# Substitutions in a minibinder against an HTH arsR-type domain protein

The binder covers a largely helical surface of an HTH arsR-type domain-containing protein from Loigolactobacillus bifermentans. A phenylalanine and two isoleucines give this surface a hydrophobic patch, with polar side chains alongside and glutamates toward either end.

Target sequence: MNVNLDTKKHFVVPKEPVLDEMTTLFKILGDKTRVRILYVLFEAERPVSEIVALVGKSQSTISHQLQTLKQAGLVKNRRDGQTIYYALADTHVITIFSQMIQHATEMDSKNK

Starting binder: DEEKLEYALQLFDINVKQHRRIIKAEGITDEELLKILAKLEDEMYEEFMENYDDKEKLKEIAQKYFDLFMEQIKEFKAQ

Computed backbone of the complex, before any changes:
Amino acid sequence: MNVNLDTKKHFVVPKEPVLDEMTTLFKILGDKTRVRILYVLFEAERPVSEIVALVGKSQSTISHQLQTLKQAGLVKNRRDGQTIYYALADTHVITIFSQMIQHATEMDSKNK
Amino acid sequence: DEEKLEYALQLFDINVKQHRRIIKAEGITDEELLKILAKLEDEMYEEFMENYDDKEKLKEIAQKYFDLFMEQIKEFKAQ
Repeated sequence: MNVNLDTKKHFVVPKEPVLDEMTTLFKILGDKTRVRILYVLFEAERPVSEIVALVGKSQSTISHQLQTLKQAGLVKNRRDGQTIYYALADTHVITIFSQMIQHATEMDSKNK
Repeated sequence: DEEKLEYALQLFDINVKQHRRIIKAEGITDEELLKILAKLEDEMYEEFMENYDDKEKLKEIAQKYFDLFMEQIKEFKAQ
């Protein structure tokens, strides 16, 4: 069904605050350590100790990066007793990261 | 060939992980819905294996099952 919403253009440039938020997210994602953290969280929700072990950086580095990712809305945490678990923040983040992985996997397969 | 099968299995795995993270993020615990979603994953696997050598078809299949997966969640929450 081709529905035009009151004849206005359907191409809309994002308002400046939205554009600023998008560019901030891209800058945050431009770091390999942060991408590694997001990847292991894409595989499963994990306690900080597992993230440290899987990513292979110091606990202080991982804790700092998790705080950065949380402030950016890319991860969330919850406490279960004495353990703090991290997960990807919501369905939007999960879907975006899934598509990035799928695209990168396809690009790698083309280089073979 | 083995490289195409490997890619198909990798793509399948990524999509299953996506589904599992979404189930958790959406708070889905209903046993009936979880069985329906698991059946969709089985069907996606079968279609992937039938088409493992066609990357464009695999992308279409992945999108098809993502849409079906999200539709089931939407319908459940609309009740």

All structures and binding effects described here are computed predictions, not experimental observations.

The binder's first helix supplies most of the starting interface. Its Ile14, Lys17, Gln18 and Arg21 gather around target Phe42, while Tyr7 lies against target Thr105, Glu106 and Ser109. The third helix adds Lys55 and Lys59 near that same end. Each candidate is made from, and compared with, the parent sequence, meaning the best design up to that point. Residues belong to the binder unless identified as the target's.

1. With serine in place of Glu3 and glutamate in place of Lys17, predicted binding is weaker. Glu3 only grazes target Lys112, but Lys17 rests on target Phe42 and forms a salt bridge with target Glu43. The candidate has no reliable bound structure, though turning that attraction into repulsion is a plausible cause.

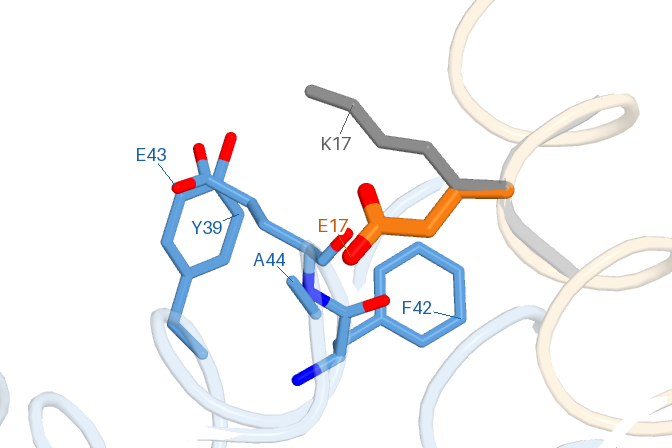
Glutamate (orange) in place of Lys17 (gray), overlaid on the parent pose, with target Tyr39, Phe42, Glu43 and Ala44 in blue. Throughout, dashed lines are the polar contacts of just the one model drawn; the text follows the consensus of the predictions, so the two can differ.

2. Tryptophan in place of Gln18 and arginine in place of Glu56 reduce predicted binding. Gln18 fits against target Phe42 and hydrogen-bonds to target Ser98, a role a bulky indole may be unable to fill. The arginine should relieve repulsion from target Glu106, yet the pair yields no dependable pose.

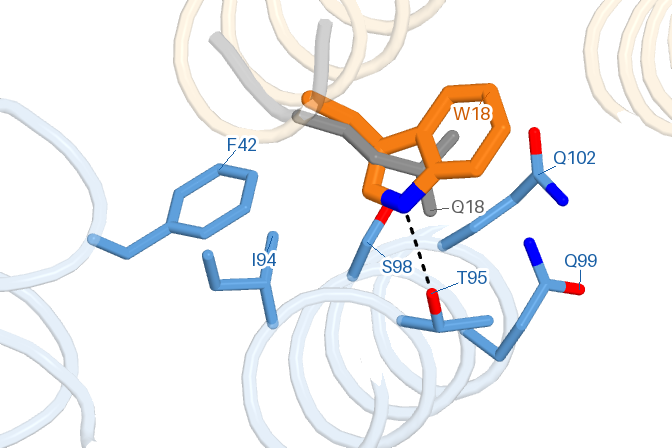
Tryptophan in place of Gln18, with target Phe42, Ile94, Ser98 and Gln102.

3. Leucine in place of Phe69 leaves predicted binding essentially unchanged. Neither side chain keeps contact with the target from this third-helix position, and the parent sequence retains phenylalanine.

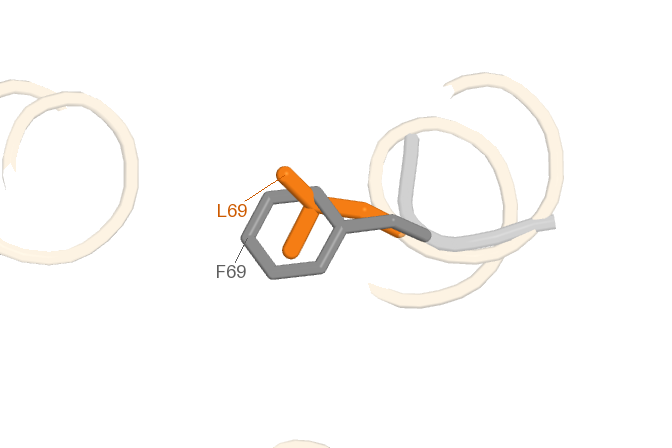
Leucine in place of Phe69, with no target residue near enough to draw.

4. This candidate has arginine in place of Ile14, lysine in place of Arg21, serine in place of Ile22 and glutamate in place of Lys59. Predicted affinity decreases, and the binder's placement becomes uncertain. The isoleucines normally cover hydrophobic surface, including target Ile101 and Ile94, which polar replacements probably suit poorly. Glu59 would also oppose target Glu106, the former salt-bridge partner of Lys59.

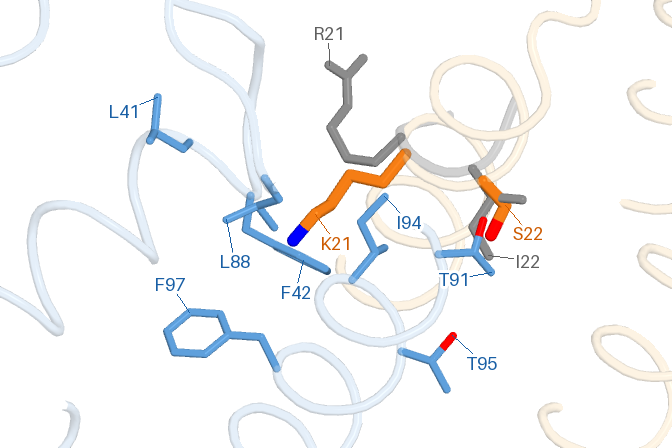
Lysine in place of Arg21 and serine in place of Ile22, overlaid on the parent pose near target Phe42, Thr91 and Ile94.

5. With tyrosine in place of Lys55, predicted binding is stronger. Tyrosine preserves the hydrogen bond to target Ser109 and adds packing against target Ser109 and Lys110. The likely benefit is a broad ring that covers more surface while still offering a polar group. This becomes the parent sequence.

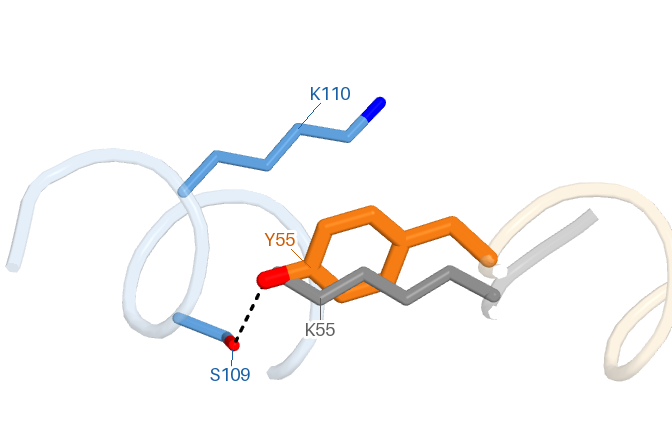
Tyrosine in place of Lys55, beside target Ser109 and Lys110.

6. Lysine in place of Arg21, proline in place of Glu26 and threonine in place of Tyr55 make predicted binding much weaker. In the parent sequence, Arg21 lies across target Phe42, Ala44 and Ile94 and hydrogen-bonds to the backbone of target Glu43. Lysine may not reproduce that fit, proline cannot supply Glu26's side-chain hydrogen bonding to target Thr91, and threonine lacks the ring. Without a trustworthy pose, these remain inferences.

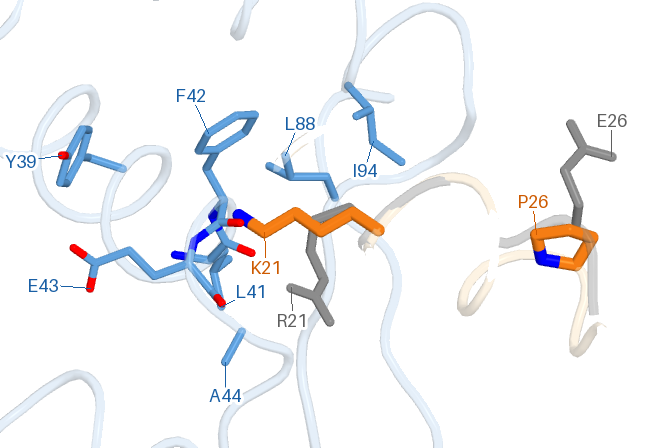
Lysine in place of Arg21 and proline in place of Glu26, overlaid on the parent pose near target Phe42, Glu43 and Ile94.

7. Next come leucine in place of Lys17, serine in place of Gln18 and aspartate in place of Arg21. Predicted affinity decreases sharply, and no convincing complex emerges. All three original residues touch target Phe42, so shortening them probably uncovers it, while the shift toward negative charge would disfavor target Glu43.

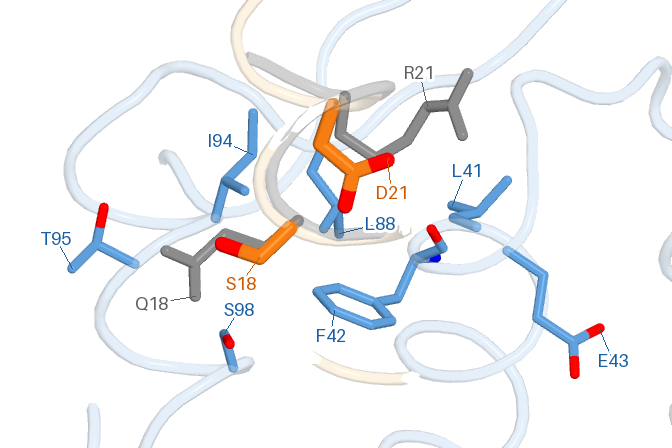
Aspartate in place of Arg21 and serine in place of Gln18, overlaid on the parent pose near target Phe42, Glu43 and Ser98.

8. With phenylalanine in place of Ile14 and threonine in place of Met70, predicted binding is greatly reduced. Ile14 nestles among target Phe42, Ile101, Gln102 and Thr105, whereas Met70 only brushes target Thr91. An aromatic ring may not fit Ile14's niche, although the pose is unresolved and losing methionine could also matter.

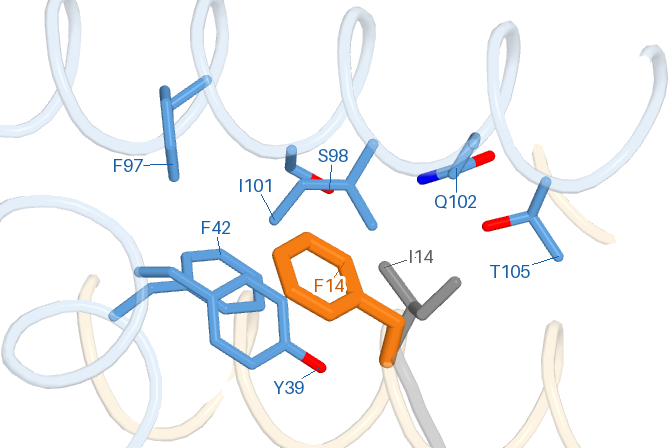
Phenylalanine in place of Ile14, overlaid on the parent pose among target Phe42, Ile101, Gln102 and Thr105.

9. Valine in place of Ile22, proline in place of Glu26 and asparagine in place of Tyr55 give far weaker predicted binding. The binder cannot be placed reliably. Smaller side chains may lose packing at both ends, on target Thr91 and Ile94 and on target Ser109 and Lys110, and proline could distort the end of the first helix.

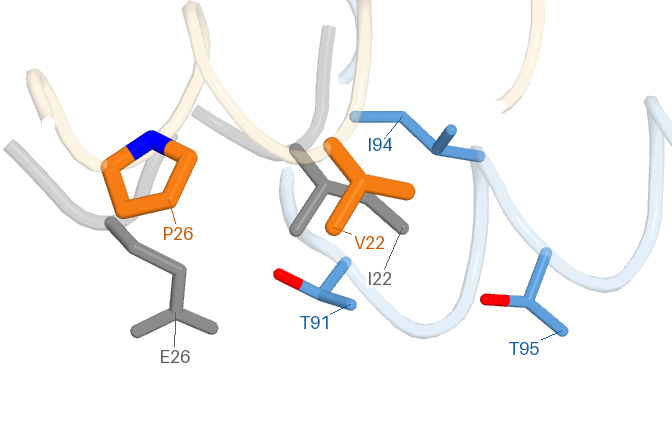
Valine in place of Ile22 and proline in place of Glu26, with target Thr91, Ile94 and Thr95.

10. With arginine in place of Tyr7 and phenylalanine in place of Lys17, predicted affinity decreases steeply. Arginine might seem suited to target Glu106, and phenylalanine to target Phe42, but no credible pose supports either pairing. Presumably the existing tyrosine packing and lysine salt bridge are together worth more.

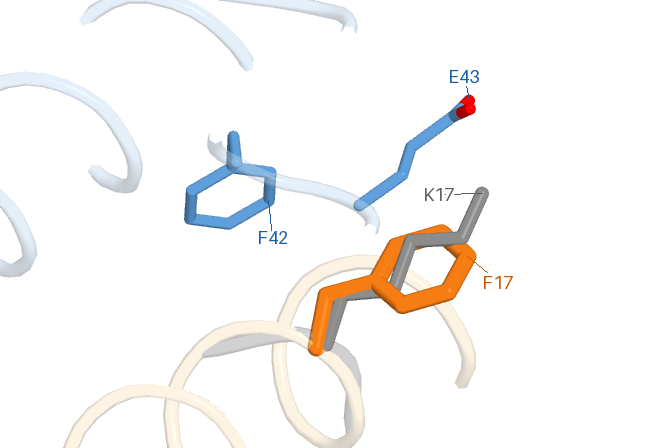
Phenylalanine in place of Lys17, beside target Phe42 and Glu43.

11. Histidine in place of Lys17 and glutamine in place of Tyr55 weaken predicted binding. Histidine still contacts target Phe42 and Glu43, but trades the salt bridge for a hydrogen bond to that glutamate's backbone. Glutamine keeps the hydrogen bond to target Ser109 without the ring's packing. Hydrogen bonds alone thus seem insufficient here, even though Phe66 now settles against target Thr95.

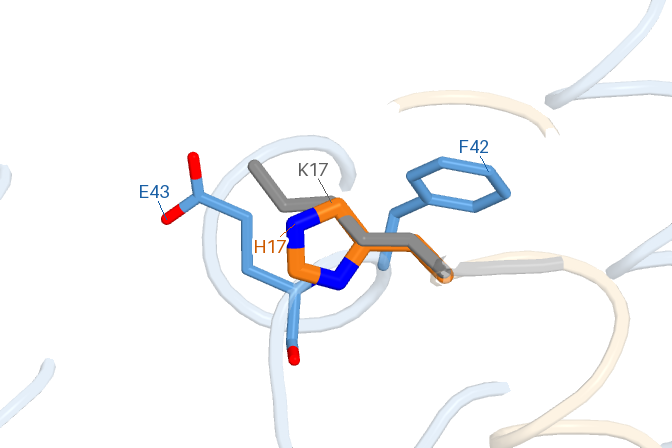
Histidine in place of Lys17, beside target Phe42 and Glu43.

12. With glutamine in place of Arg21 and valine in place of Lys24, predicted binding is reduced. Glutamine retains contact with target Ile94 and hydrogen-bonds to the backbone of target Leu41, but leaves target Phe42 and Ala44. Valine gives up the salt bridge to target Glu45, and Tyr55 loses its packing on target Ser109. Long, positive side chains appear to suit this edge better.

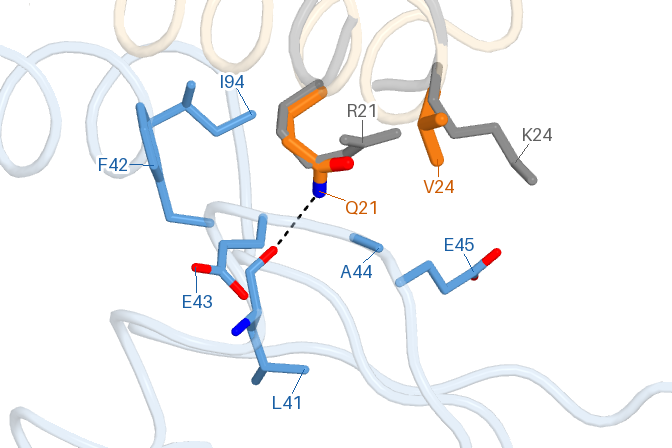
Glutamine in place of Arg21 and valine in place of Lys24, with target Leu41, Phe42, Glu45 and Ile94.

13. This candidate has arginine in place of Lys24 and lysine in place of Glu31. Predicted affinity increases, and both substitutions are carried forward. The contacts do not explain why: Arg24, like lysine, pairs with target Glu45 close to the positive target Arg78, and position 31 makes no lasting contact either way.

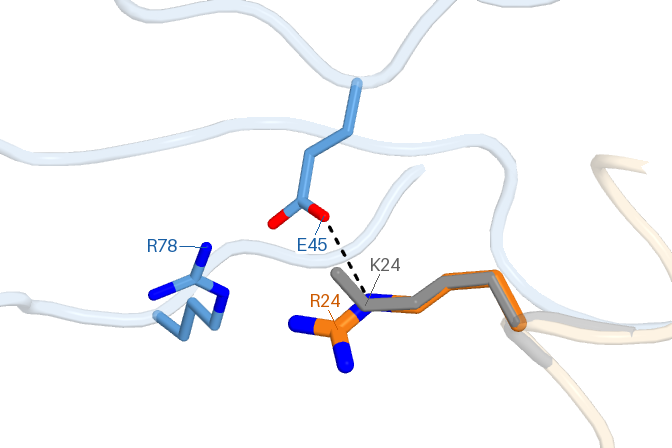
Arginine in place of Lys24, with target Glu45 and Arg78.

14. Glycine in place of Lys17, glutamine in place of Arg24, glutamate in place of Tyr55 and arginine in place of Lys59 greatly reduce predicted binding. The bound arrangement is uncertain, but neutral residues cannot maintain the salt bridges to target Glu43 and Glu45. Glycine may also loosen the helix, and the tyrosine ring is gone, so the conservative change at position 59 cannot be judged separately.

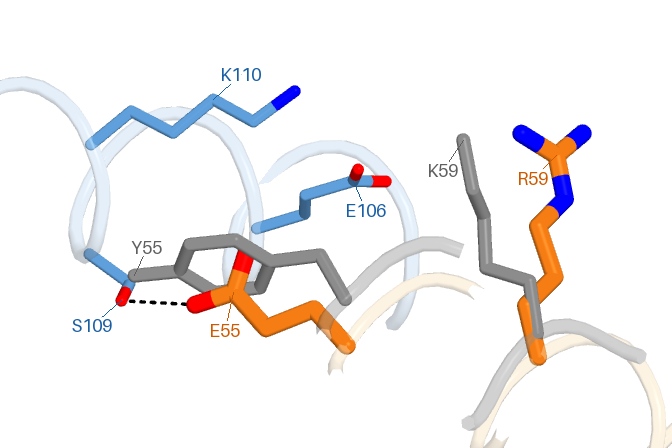
Glutamate in place of Tyr55 and arginine in place of Lys59, with target Glu106, Ser109 and Lys110.

15. With leucine in place of Ile14, tryptophan in place of Arg21, threonine in place of Ala25 and glutamine in place of Tyr55, predicted binding is much weaker. No well-defined complex results. Leucine and tryptophan both offer nonpolar surface, so shape and hydrogen bonding may matter around target Phe42, though losing Tyr55 could account for part of the decline.

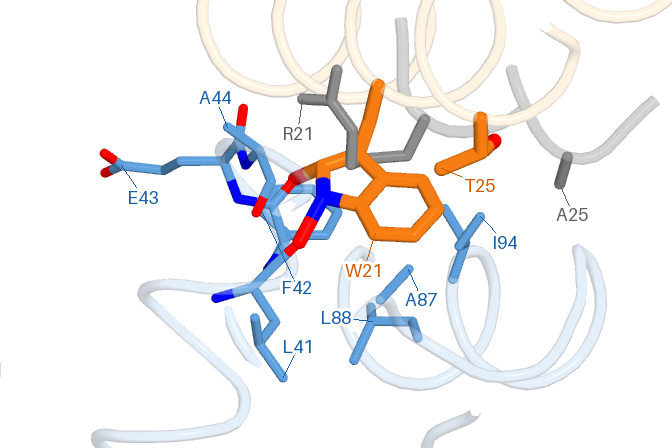
Tryptophan in place of Arg21 and threonine in place of Ala25, with target Phe42, Ala44 and Ile94.

16. Next come serine in place of Asp1, phenylalanine in place of His19, serine in place of Ala25 and lysine in place of Glu41. Predicted binding is improved, and all four enter the parent sequence. Only Ser25 reaches the target, grazing its Lys76 and Asp90 as well as the Thr91 and Ile94 that alanine skims. Arg21 actually loses its hydrogen bond to the target Glu43 backbone. The contacts offer no clear explanation; altered charge or internal packing might contribute.

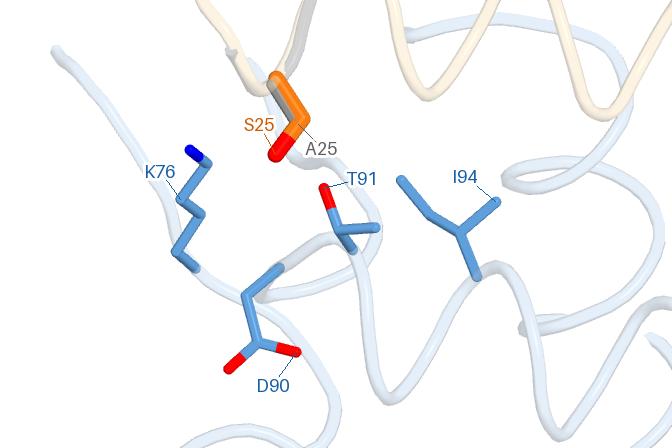
Serine in place of Ala25, with target Lys76, Asp90, Thr91 and Ile94.

17. Threonine in place of Ile14, glutamine in place of both Glu26 and Glu56, and valine in place of Ala62 bring a large decrease in predicted affinity. With no reliable pose, one suspect is the smaller, polar threonine facing target Phe42 and Ile101. Valine might also crowd target Gln102, which Ala62 lightly touches.

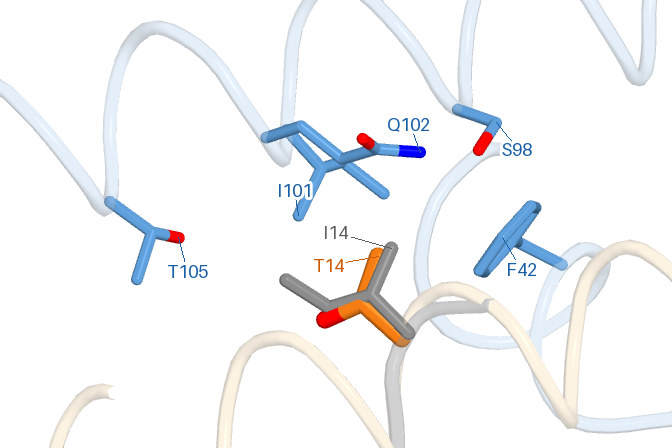
Threonine in place of Ile14, overlaid on the parent pose among target Phe42, Ile101, Gln102 and Thr105.

18. With lysine in place of Arg20, alanine in place of Glu50 and leucine in place of Phe66, predicted binding is stronger, and all three are kept. None of the new side chains holds a target contact, and Phe66's packing on target Thr95 disappears. Arg21, however, regains its hydrogen bond to the target Glu43 backbone. This suggests an indirect adjustment that cannot be assigned to any one substitution.

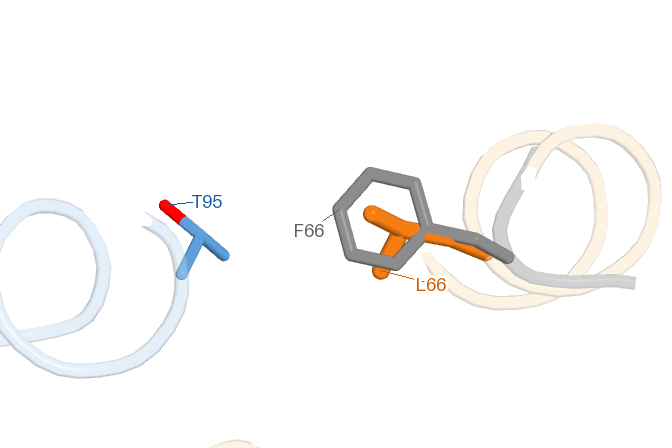
Leucine in place of Phe66, near target Thr95.

Candidate 18 is the best design overall, with a confidently modelled interface and much stronger predicted binding than the starting binder. It combines the substitutions of candidates 5, 13, 16 and 18.

Final binder: SEEKLEYALQLFDINVKQFKRIIRSEGITDKELLKILAKLKDEMYEEFMANYDDYEKLKEIAQKYLDLFMEQIKEFKAQ

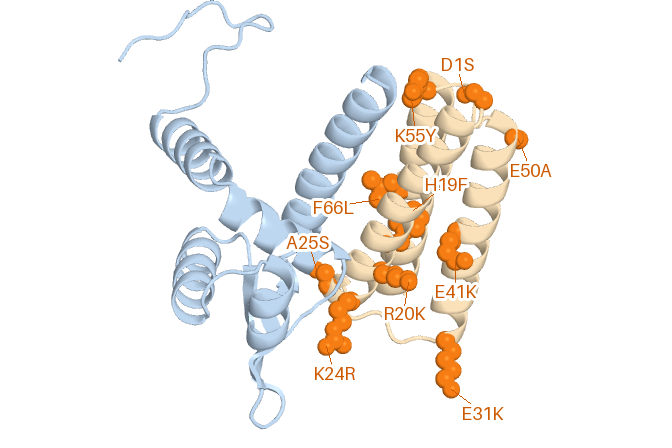
The final complex, with the target pale blue, the binder pale orange and side chains that differ from the start as orange spheres.

The predictions favor a first helix fitted closely around target Phe42. That means isoleucine at position 14, glutamine at 18 to hydrogen-bond with target Ser98, and arginine at 21 to combine packing with a bond to the target backbone. In support, Tyr7 and Gln10 cover target Thr105, Leu11 and Asn15 meet target Gln102, and Ile22, Glu26 and Met70 engage target Thr91.

Around this center, the favored designs place positive side chains at 17, 24 and 59, opposite target Glu43, Glu45 and Glu106. Tyrosine at 55 both packs and hydrogen-bonds, and is the only gain traced to a single substitution. The predictions argue against removing those salt bridges or either contacting tyrosine, reshaping positions 14, 18 and 21, shrinking Ile22, or putting proline at 26, although each warning rests on candidates with several changes. Positions with little or no target contact appear to offer the most room for variation.